# Mutating a minibinder against HypC

The target was the bacterial hydrogenase assembly protein HypC.

Target sequence: MCLAVPMTITNIEGRRAVAEARGVVTSVDISLMPDVKKGDRVIVHAGFIIEKLDEEAAREIDKVWDQFLEQLEKEESV

Starting binder sequence: GGGSSASKKRRRRRIYIYLAALHILDLFKEMYRRARRRGDEEEAKKIKKRMVNFVKNFVEKFKKDDDDAELIEHLINKVNKFLNQ

In silico complex, binder last:
């Protein structure tokens, strides 16, 4: 569970949705945000969608994670 | 001031950006602890350096205005506390 990783809704079935980010796929409860649609960027916490993000917001957060990955790759090269 | 819908969205976006940075710090702390447990002092030193570099780059790239000052101070204090333990 990672509150800080924006996920993408890839499917919605009833009161649950499938969310995906960075190779992780998980099922989430949409009851707090029932208007989510396929393709929405969201924040997931404790198995629930708690926030919808616009594209720009999601990209800004993704850049923070990219900075982390860059630190791991460039300074750890084997 | 500047009470537009765009301003509120910008503030909510800033919170999640800083939450991501805090989570990454926790990842660095766990990586450090694991390296220490296995006796890999060279990797532990590298992890501390990566954490410092990450924080410096994050602050430089994402600090936009005075509204960030409290969040950045909080982040820096957490890093300093960890490094001085």
């Amino acid at each position: 569970m990672c509150l800080a990783v924006p996920m993408t809704i890839t499917n919605i079935e009833g009161r649950r949705a499938v969310a995906e980010a960075r190779g992780v796929v998980t099922s989430v409860d949409i009851s707090l945000m029932p208007d989510v649609k396929k393709g929405d960027r969201v924040i997931v916490h404790a198995g629930f969608i708690i926030e919808k993000l616009d594209e720009e917001a999601a990209r800004e957060i993704d850049k923070v994670w990219d900075q982390f990955l860059e630190q791991l790759e460039k300074e750890e090269s084997v | 001031g500047g009470g537009s819908s765009a301003s509120k969205k910008r503030r909510r976006r800033r919170i999640y950006i800083y939450l991501a940075a805090l989570h990454i710090l926790d990842l660095f702390k766990e990586m450090y602890r694991r390296a220490r447990r296995r006796g890999d002092e060279e990797e532990a030193k590298k992890i501390k350096k990566r954490m410092v570099n990450f924080v410096k780059n994050f602050v430089e790239k994402f600090k936009k205005d005075d509204d960030d000052a409290e969040l950045i101070e909080h982040l820096i204090n957490k890093v300093n506390k960890f490094l001085n333990q």

All structures and effects on binding described here were predicted by a model, not measured in a laboratory.

## The first helix and the target's strands

The Y16K variant scored far below the starting design. Tyr16, in the binder's first helix, had rested against the target's Ile43, Glu51 and Leu53, whereas the lysine variant could not be placed with confidence. Although lysine might seem a good partner for Glu51, its thin, charged chain was probably a poor cover for the hydrophobic residues nearby.

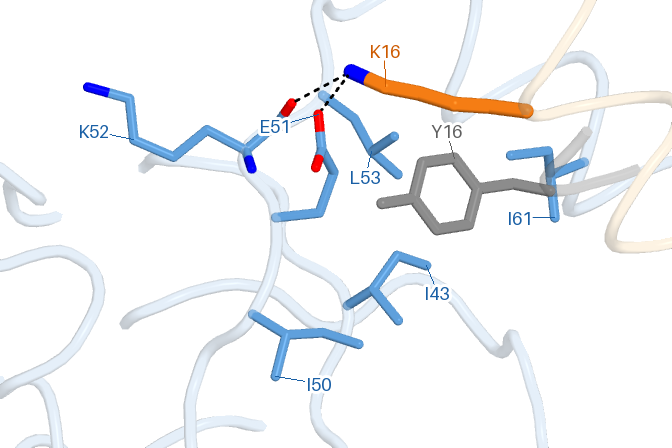
Y16K near the target's Ile43, Glu51 and Leu53, with the old side chain in gray, the new one in orange and target residues in blue. Throughout, dashed lines are the polar contacts of just the one model drawn; the text follows the consensus of the predictions, so the two can differ.

## Both helices along the target's helix

F54V was predicted to destabilize the complex severely. From the binder's second helix, Phe54 had lain against the target's Val64, Gln67 and Phe68. Valine gave no reliable binding geometry, perhaps because it was too short to span that patch.

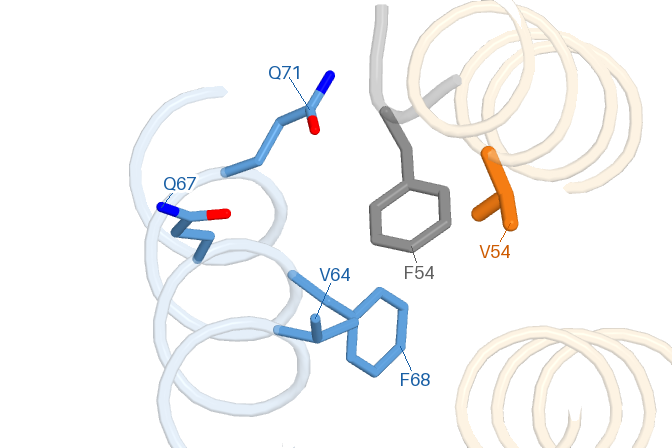
F54V beside the target's Val64, Gln67 and Phe68.

R13K ranked about level with the starting design and was not kept. In the first helix, Arg13 had formed a salt bridge with the target's Asp54 and touched Ala57. Lysine preserved the charge and the bridge, and losing the Ala57 contact made no evident difference.

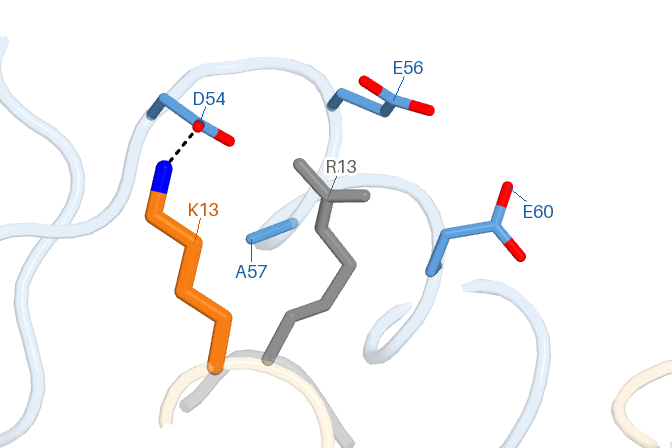
R13K near the target's Asp54 and Ala57.

With K61P, the binder ranked far worse. Lys61 had only grazed the target's Lys63 and Gln67, yet the variant had no dependable modelled position. Proline lacks the backbone NH that a helix needs for hydrogen bonding, so the likely damage was to the binder's second helix itself.

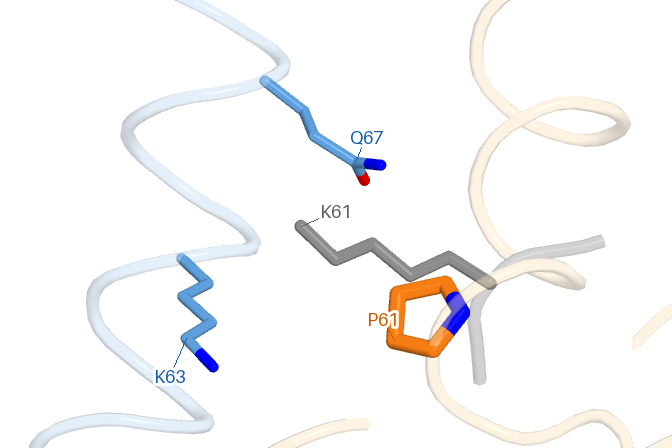
K61P, laid onto the earlier design's pose, near the target's Lys63 and Gln67.

## Facing the target's N-terminus and Glu51

H23I was expected to reduce affinity sharply. His23, in the first helix, had sat against the target's Cys2 and Trp65, and with isoleucine the model found no convincing arrangement. Isoleucine branches close to the backbone and cannot hydrogen bond through its side chain, and either feature might have mattered.

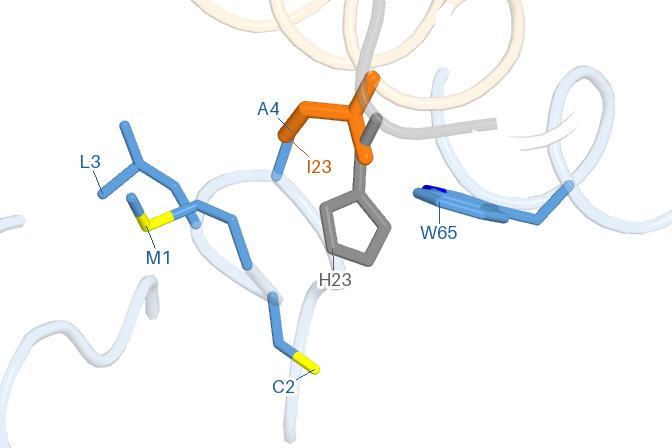
H23I beside the target's Cys2 and Trp65.

H23L also scored below the starting design, though less drastically. Again, no trustworthy interface replaced the histidine's contacts with Cys2 and Trp65. Leucine branches farther out and suits helices better, which may have softened the loss, but the two results together suggested that this site favored a polar group.

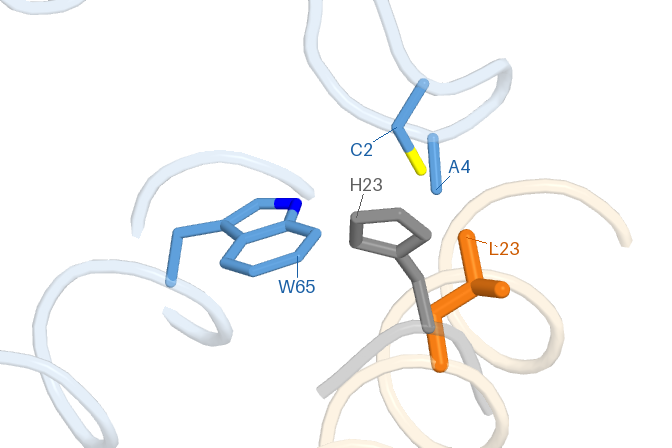
H23L near the target's Cys2, Ala4 and Trp65.

The L19P variant was far inferior by the score. Leu19 had made a hydrophobic contact with the target's Leu3, and the proline version's placement was uncertain. The mutation both shortened the side chain and put a helix breaker into the first helix, so the two effects could not be separated.

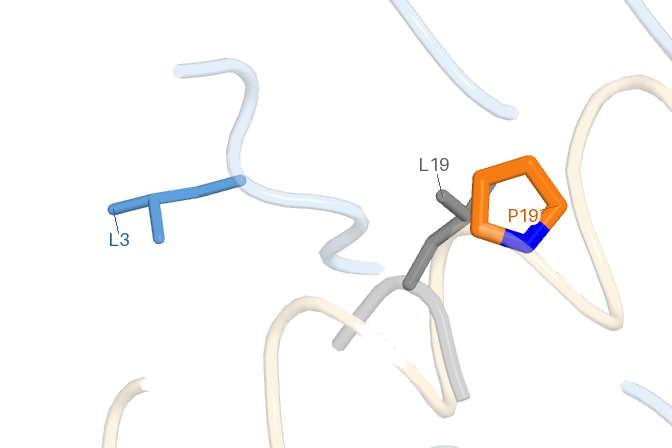
L19P next to the target's Leu3.

R12F was predicted to destabilize the complex greatly. Arg12, early in the first helix, had formed a salt bridge with Glu51 on a target strand. The variant yielded no reliable complex, plausibly because a nonpolar ring offered the carboxylate neither a countercharge nor a hydrogen bond donor.

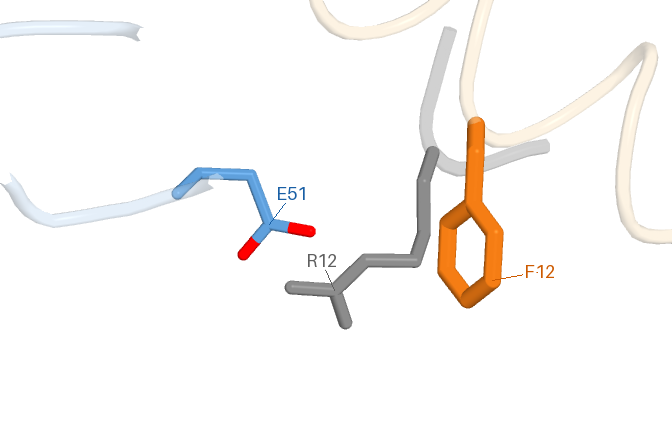
R12F next to the target's Glu51.

## The second helix and the target's C-terminal end

R50K ranked better than the starting design and became the current lead. The binder's Arg50 had touched the target's Glu75 and formed a salt bridge with Glu76. Lys50 instead lay against Gln71 and Glu76 and hydrogen bonded to the backbone of Gln71 and Lys74. The end of a helix exposes carbonyl oxygens, and lysine's compact, positive tip seemed well suited to capping them.

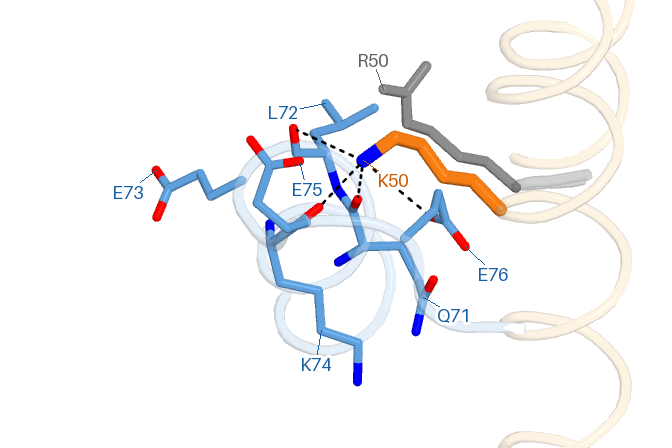
R50K among the target's Gln71, Lys74, Glu75 and Glu76.

K50H scored far below the current lead. His50 had a backbone hydrogen bond with Gln71 and touched Glu75, but lacked lysine's bond to Lys74 and its packing with Gln71 and Glu76. Elsewhere, the binder's Phe54 gained a backbone hydrogen bond with Gln67, while Tyr16 lost contact with Leu53. Shorter and mostly neutral, histidine probably could not reproduce the cap.

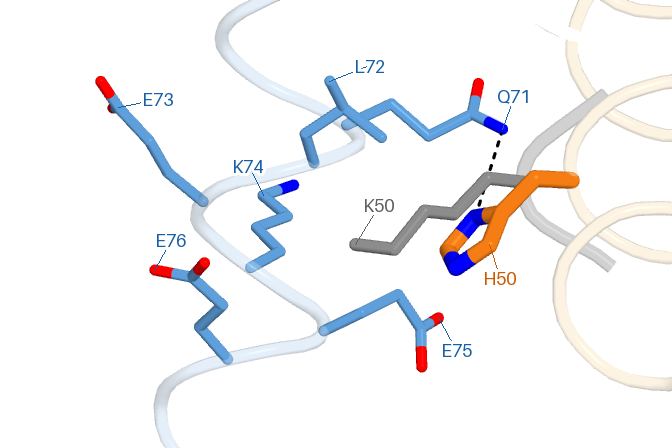
K50H near the target's Gln71, Lys74, Glu75 and Glu76.

N53D was expected to reduce affinity. The binder's Asn53 had only brushed the target's Gln71 and Glu76, and aspartate brushed Gln71 alone. More tellingly, Lys50 lost its bond to Lys74 and its packing with Gln71 and Glu76. The new negative charge may have repelled Glu76 or drawn the lysine away.

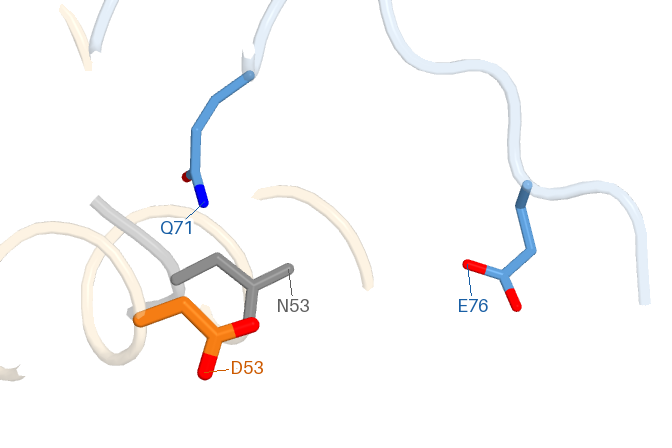
N53D near the target's Gln71 and Glu76.

## Around the target's Phe68

The F54I variant ranked far worse than the current lead. Phe54 had covered the target's Val64, Gln67 and Phe68, but isoleucine, like valine, left the binding mode unresolved. Hydrophobicity alone was apparently not enough, and the ring's reach and flat face probably counted.

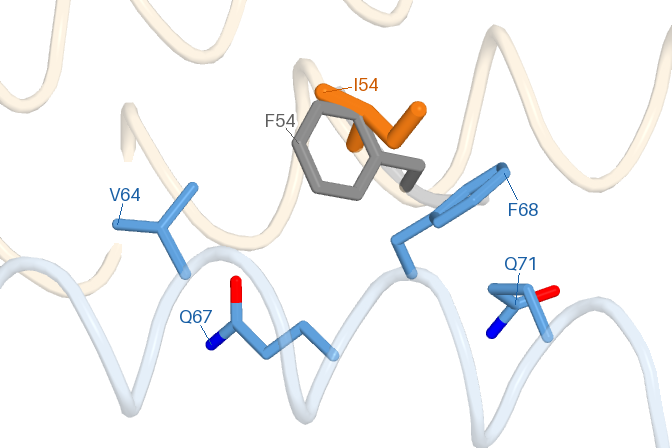
F54I, laid onto the earlier design's pose, beside the target's Val64, Gln67 and Phe68.

F28L was predicted to destabilize the complex heavily. Phe28, in the first helix, had met the target's Phe68, and the leucine variant could not be docked with confidence. The smaller side chain may have left a gap where the aromatic rings had touched.

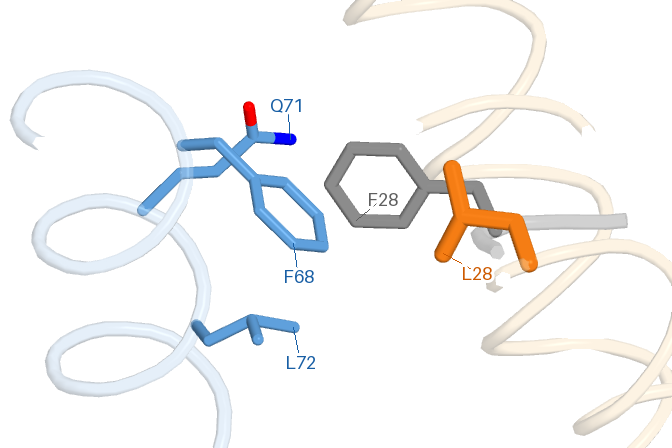
F28L near the target's Phe68, Gln71 and Leu72.

## Along the first helix

R13H was superior by the score and became the current lead, carrying Lys50 with it. In the previous lead, Arg13 had only touched the target's Ala57, with no salt bridge to Asp54. His13 kept that contact and added a hydrogen bond to Glu51, while the binder's His23 shifted from Cys2 to Met1. Since lysine had changed little here, a compact polar ring seemed more useful than a long cation.

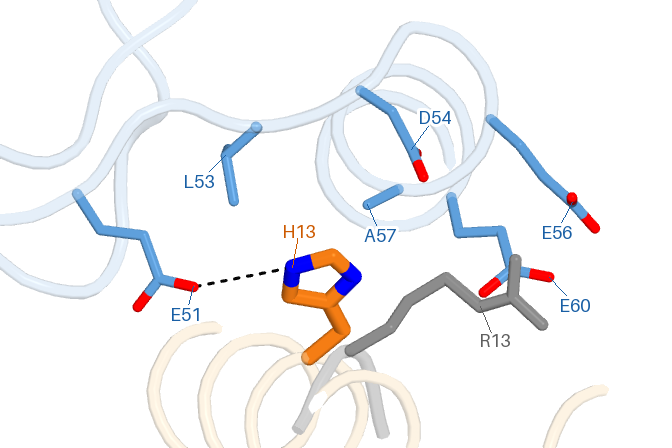
R13H near the target's Glu51, Asp54 and Ala57.

A20V scored below the current lead. The binder's Ala20 had nestled against the target's Val64 and Trp65, and valine retained both while reaching Ala4 and Ile61. The added contacts did not explain the decline, but crowding or valine's weaker preference for helices could have.

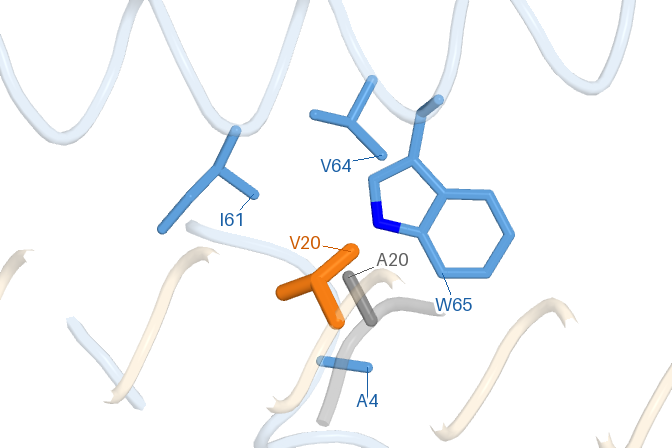
A20V among the target's Ala4, Ile61, Val64 and Trp65.

## The outskirts of the second helix

K48A was expected to leave affinity essentially unchanged, and the current lead stayed. Neither the binder's Lys48 nor its replacement touched the target consistently, so this charge appeared dispensable.

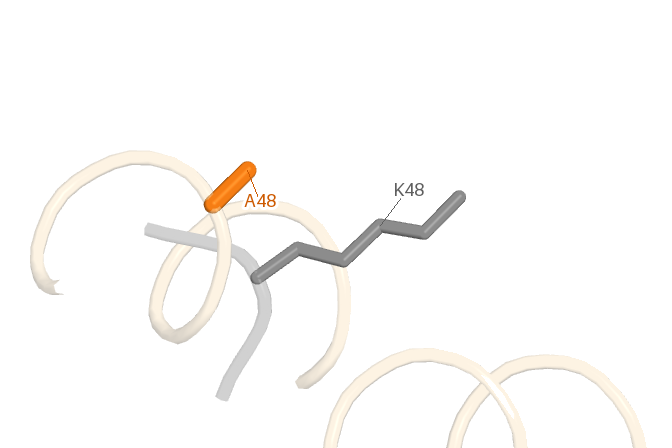
K48A, with no target residue close enough to be drawn.

The E43L variant ranked about the same as the current lead and was not adopted. Glu43 had made no lasting contact with the target, and leucine made none either, leaving its hydrophobic surface without a partner there.

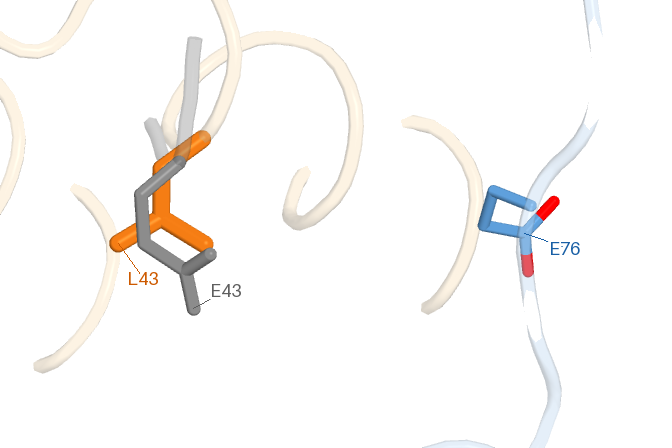
E43L with the target's Glu76.

## Around the target's Trp65

H23Q was predicted to stabilize the complex and became the current lead. His23 had been touching the target's Met1, Ala4 and Trp65. Gln23 lay against Leu3 and Trp65 and hydrogen bonded to the backbone of Ala4. Its flexible amide seemed to satisfy exposed backbone in the N-terminal loop, something neither isoleucine nor leucine could have done.

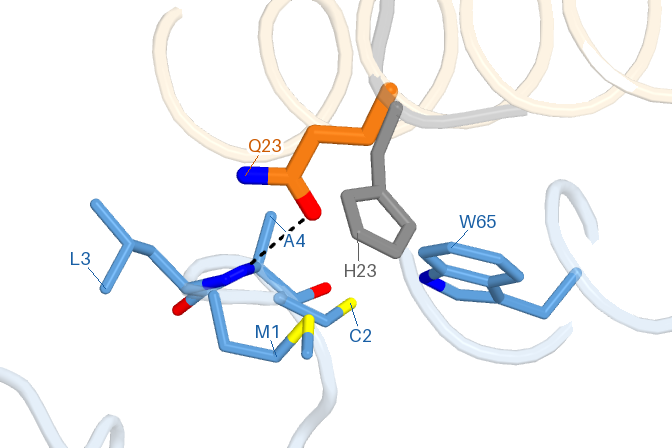
H23Q near the target's Leu3, Ala4 and Trp65.

I24P was far inferior to the current lead by the score. The binder's Ile24 had touched the target's Val64, Trp65 and Phe68, and proline kept only the latter two. Ala20 moved from Val64 and Trp65 to Ile61, and Tyr16 lost Ile61. A new hydrogen bond from His13 to the Lys52 backbone and a salt bridge from Arg14 to Glu60 did not compensate. Proline probably distorted the first helix and unseated its hydrophobic face.

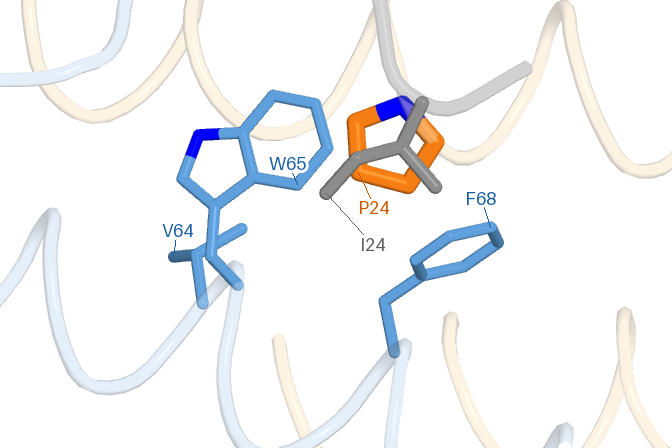
I24P beside the target's Val64, Trp65 and Phe68.

## The whole interface

The best design overall combined R50K, R13H and H23Q. It ranked far better than the starting design, and its interface was predicted with confidence.

Final binder sequence: GGGSSASKKRRRHRIYIYLAALQILDLFKEMYRRARRRGDEEEAKKIKKKMVNFVKNFVEKFKKDDDDAELIEHLINKVNKFLNQ

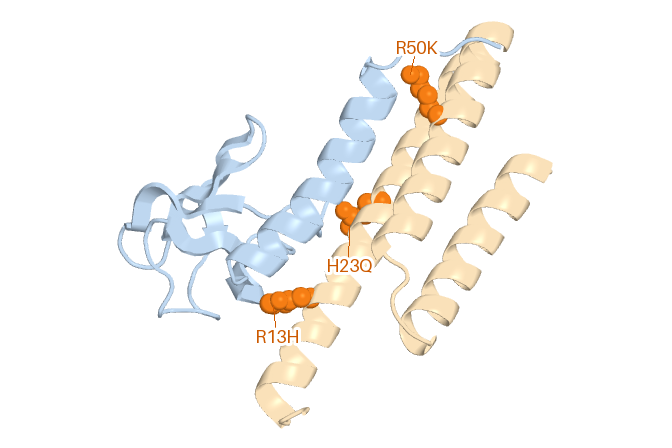
The final complex, with the target in pale blue, the binder in pale orange and side chains that differ from the start as orange spheres.

The predictions favored a hydrophobic center over the target's Val64, Trp65 and Phe68, with small Ala20, bulkier Ile24 and aromatic rings at binder positions 28 and 54. Tyr16 extended this surface to the target's Ile43 and Ile61, and Leu19 to Ala4. The binder's Ile17, Leu27, Met31 and Phe58 also made contact, but were never varied.

Around that center, the predictions favored well-placed polar groups: Arg12 paired with the target's Glu51, Gln23 bonded to the Ala4 backbone, and Lys50 bonded to the backbone of Gln71 and Lys74. Histidine was preferred at position 13, although in the final model it lay against Leu53 and Ala57 without its earlier bond to Glu51. Positions 43 and 48 tolerated the changes tried.

By these predictions, a binder for HypC should avoid proline within either helix, smaller side chains in place of the interface aromatics, extra bulk at position 20, nonpolar residues at 12 or 23, histidine at 50, and a negative charge at 53 beside the target's acidic tail.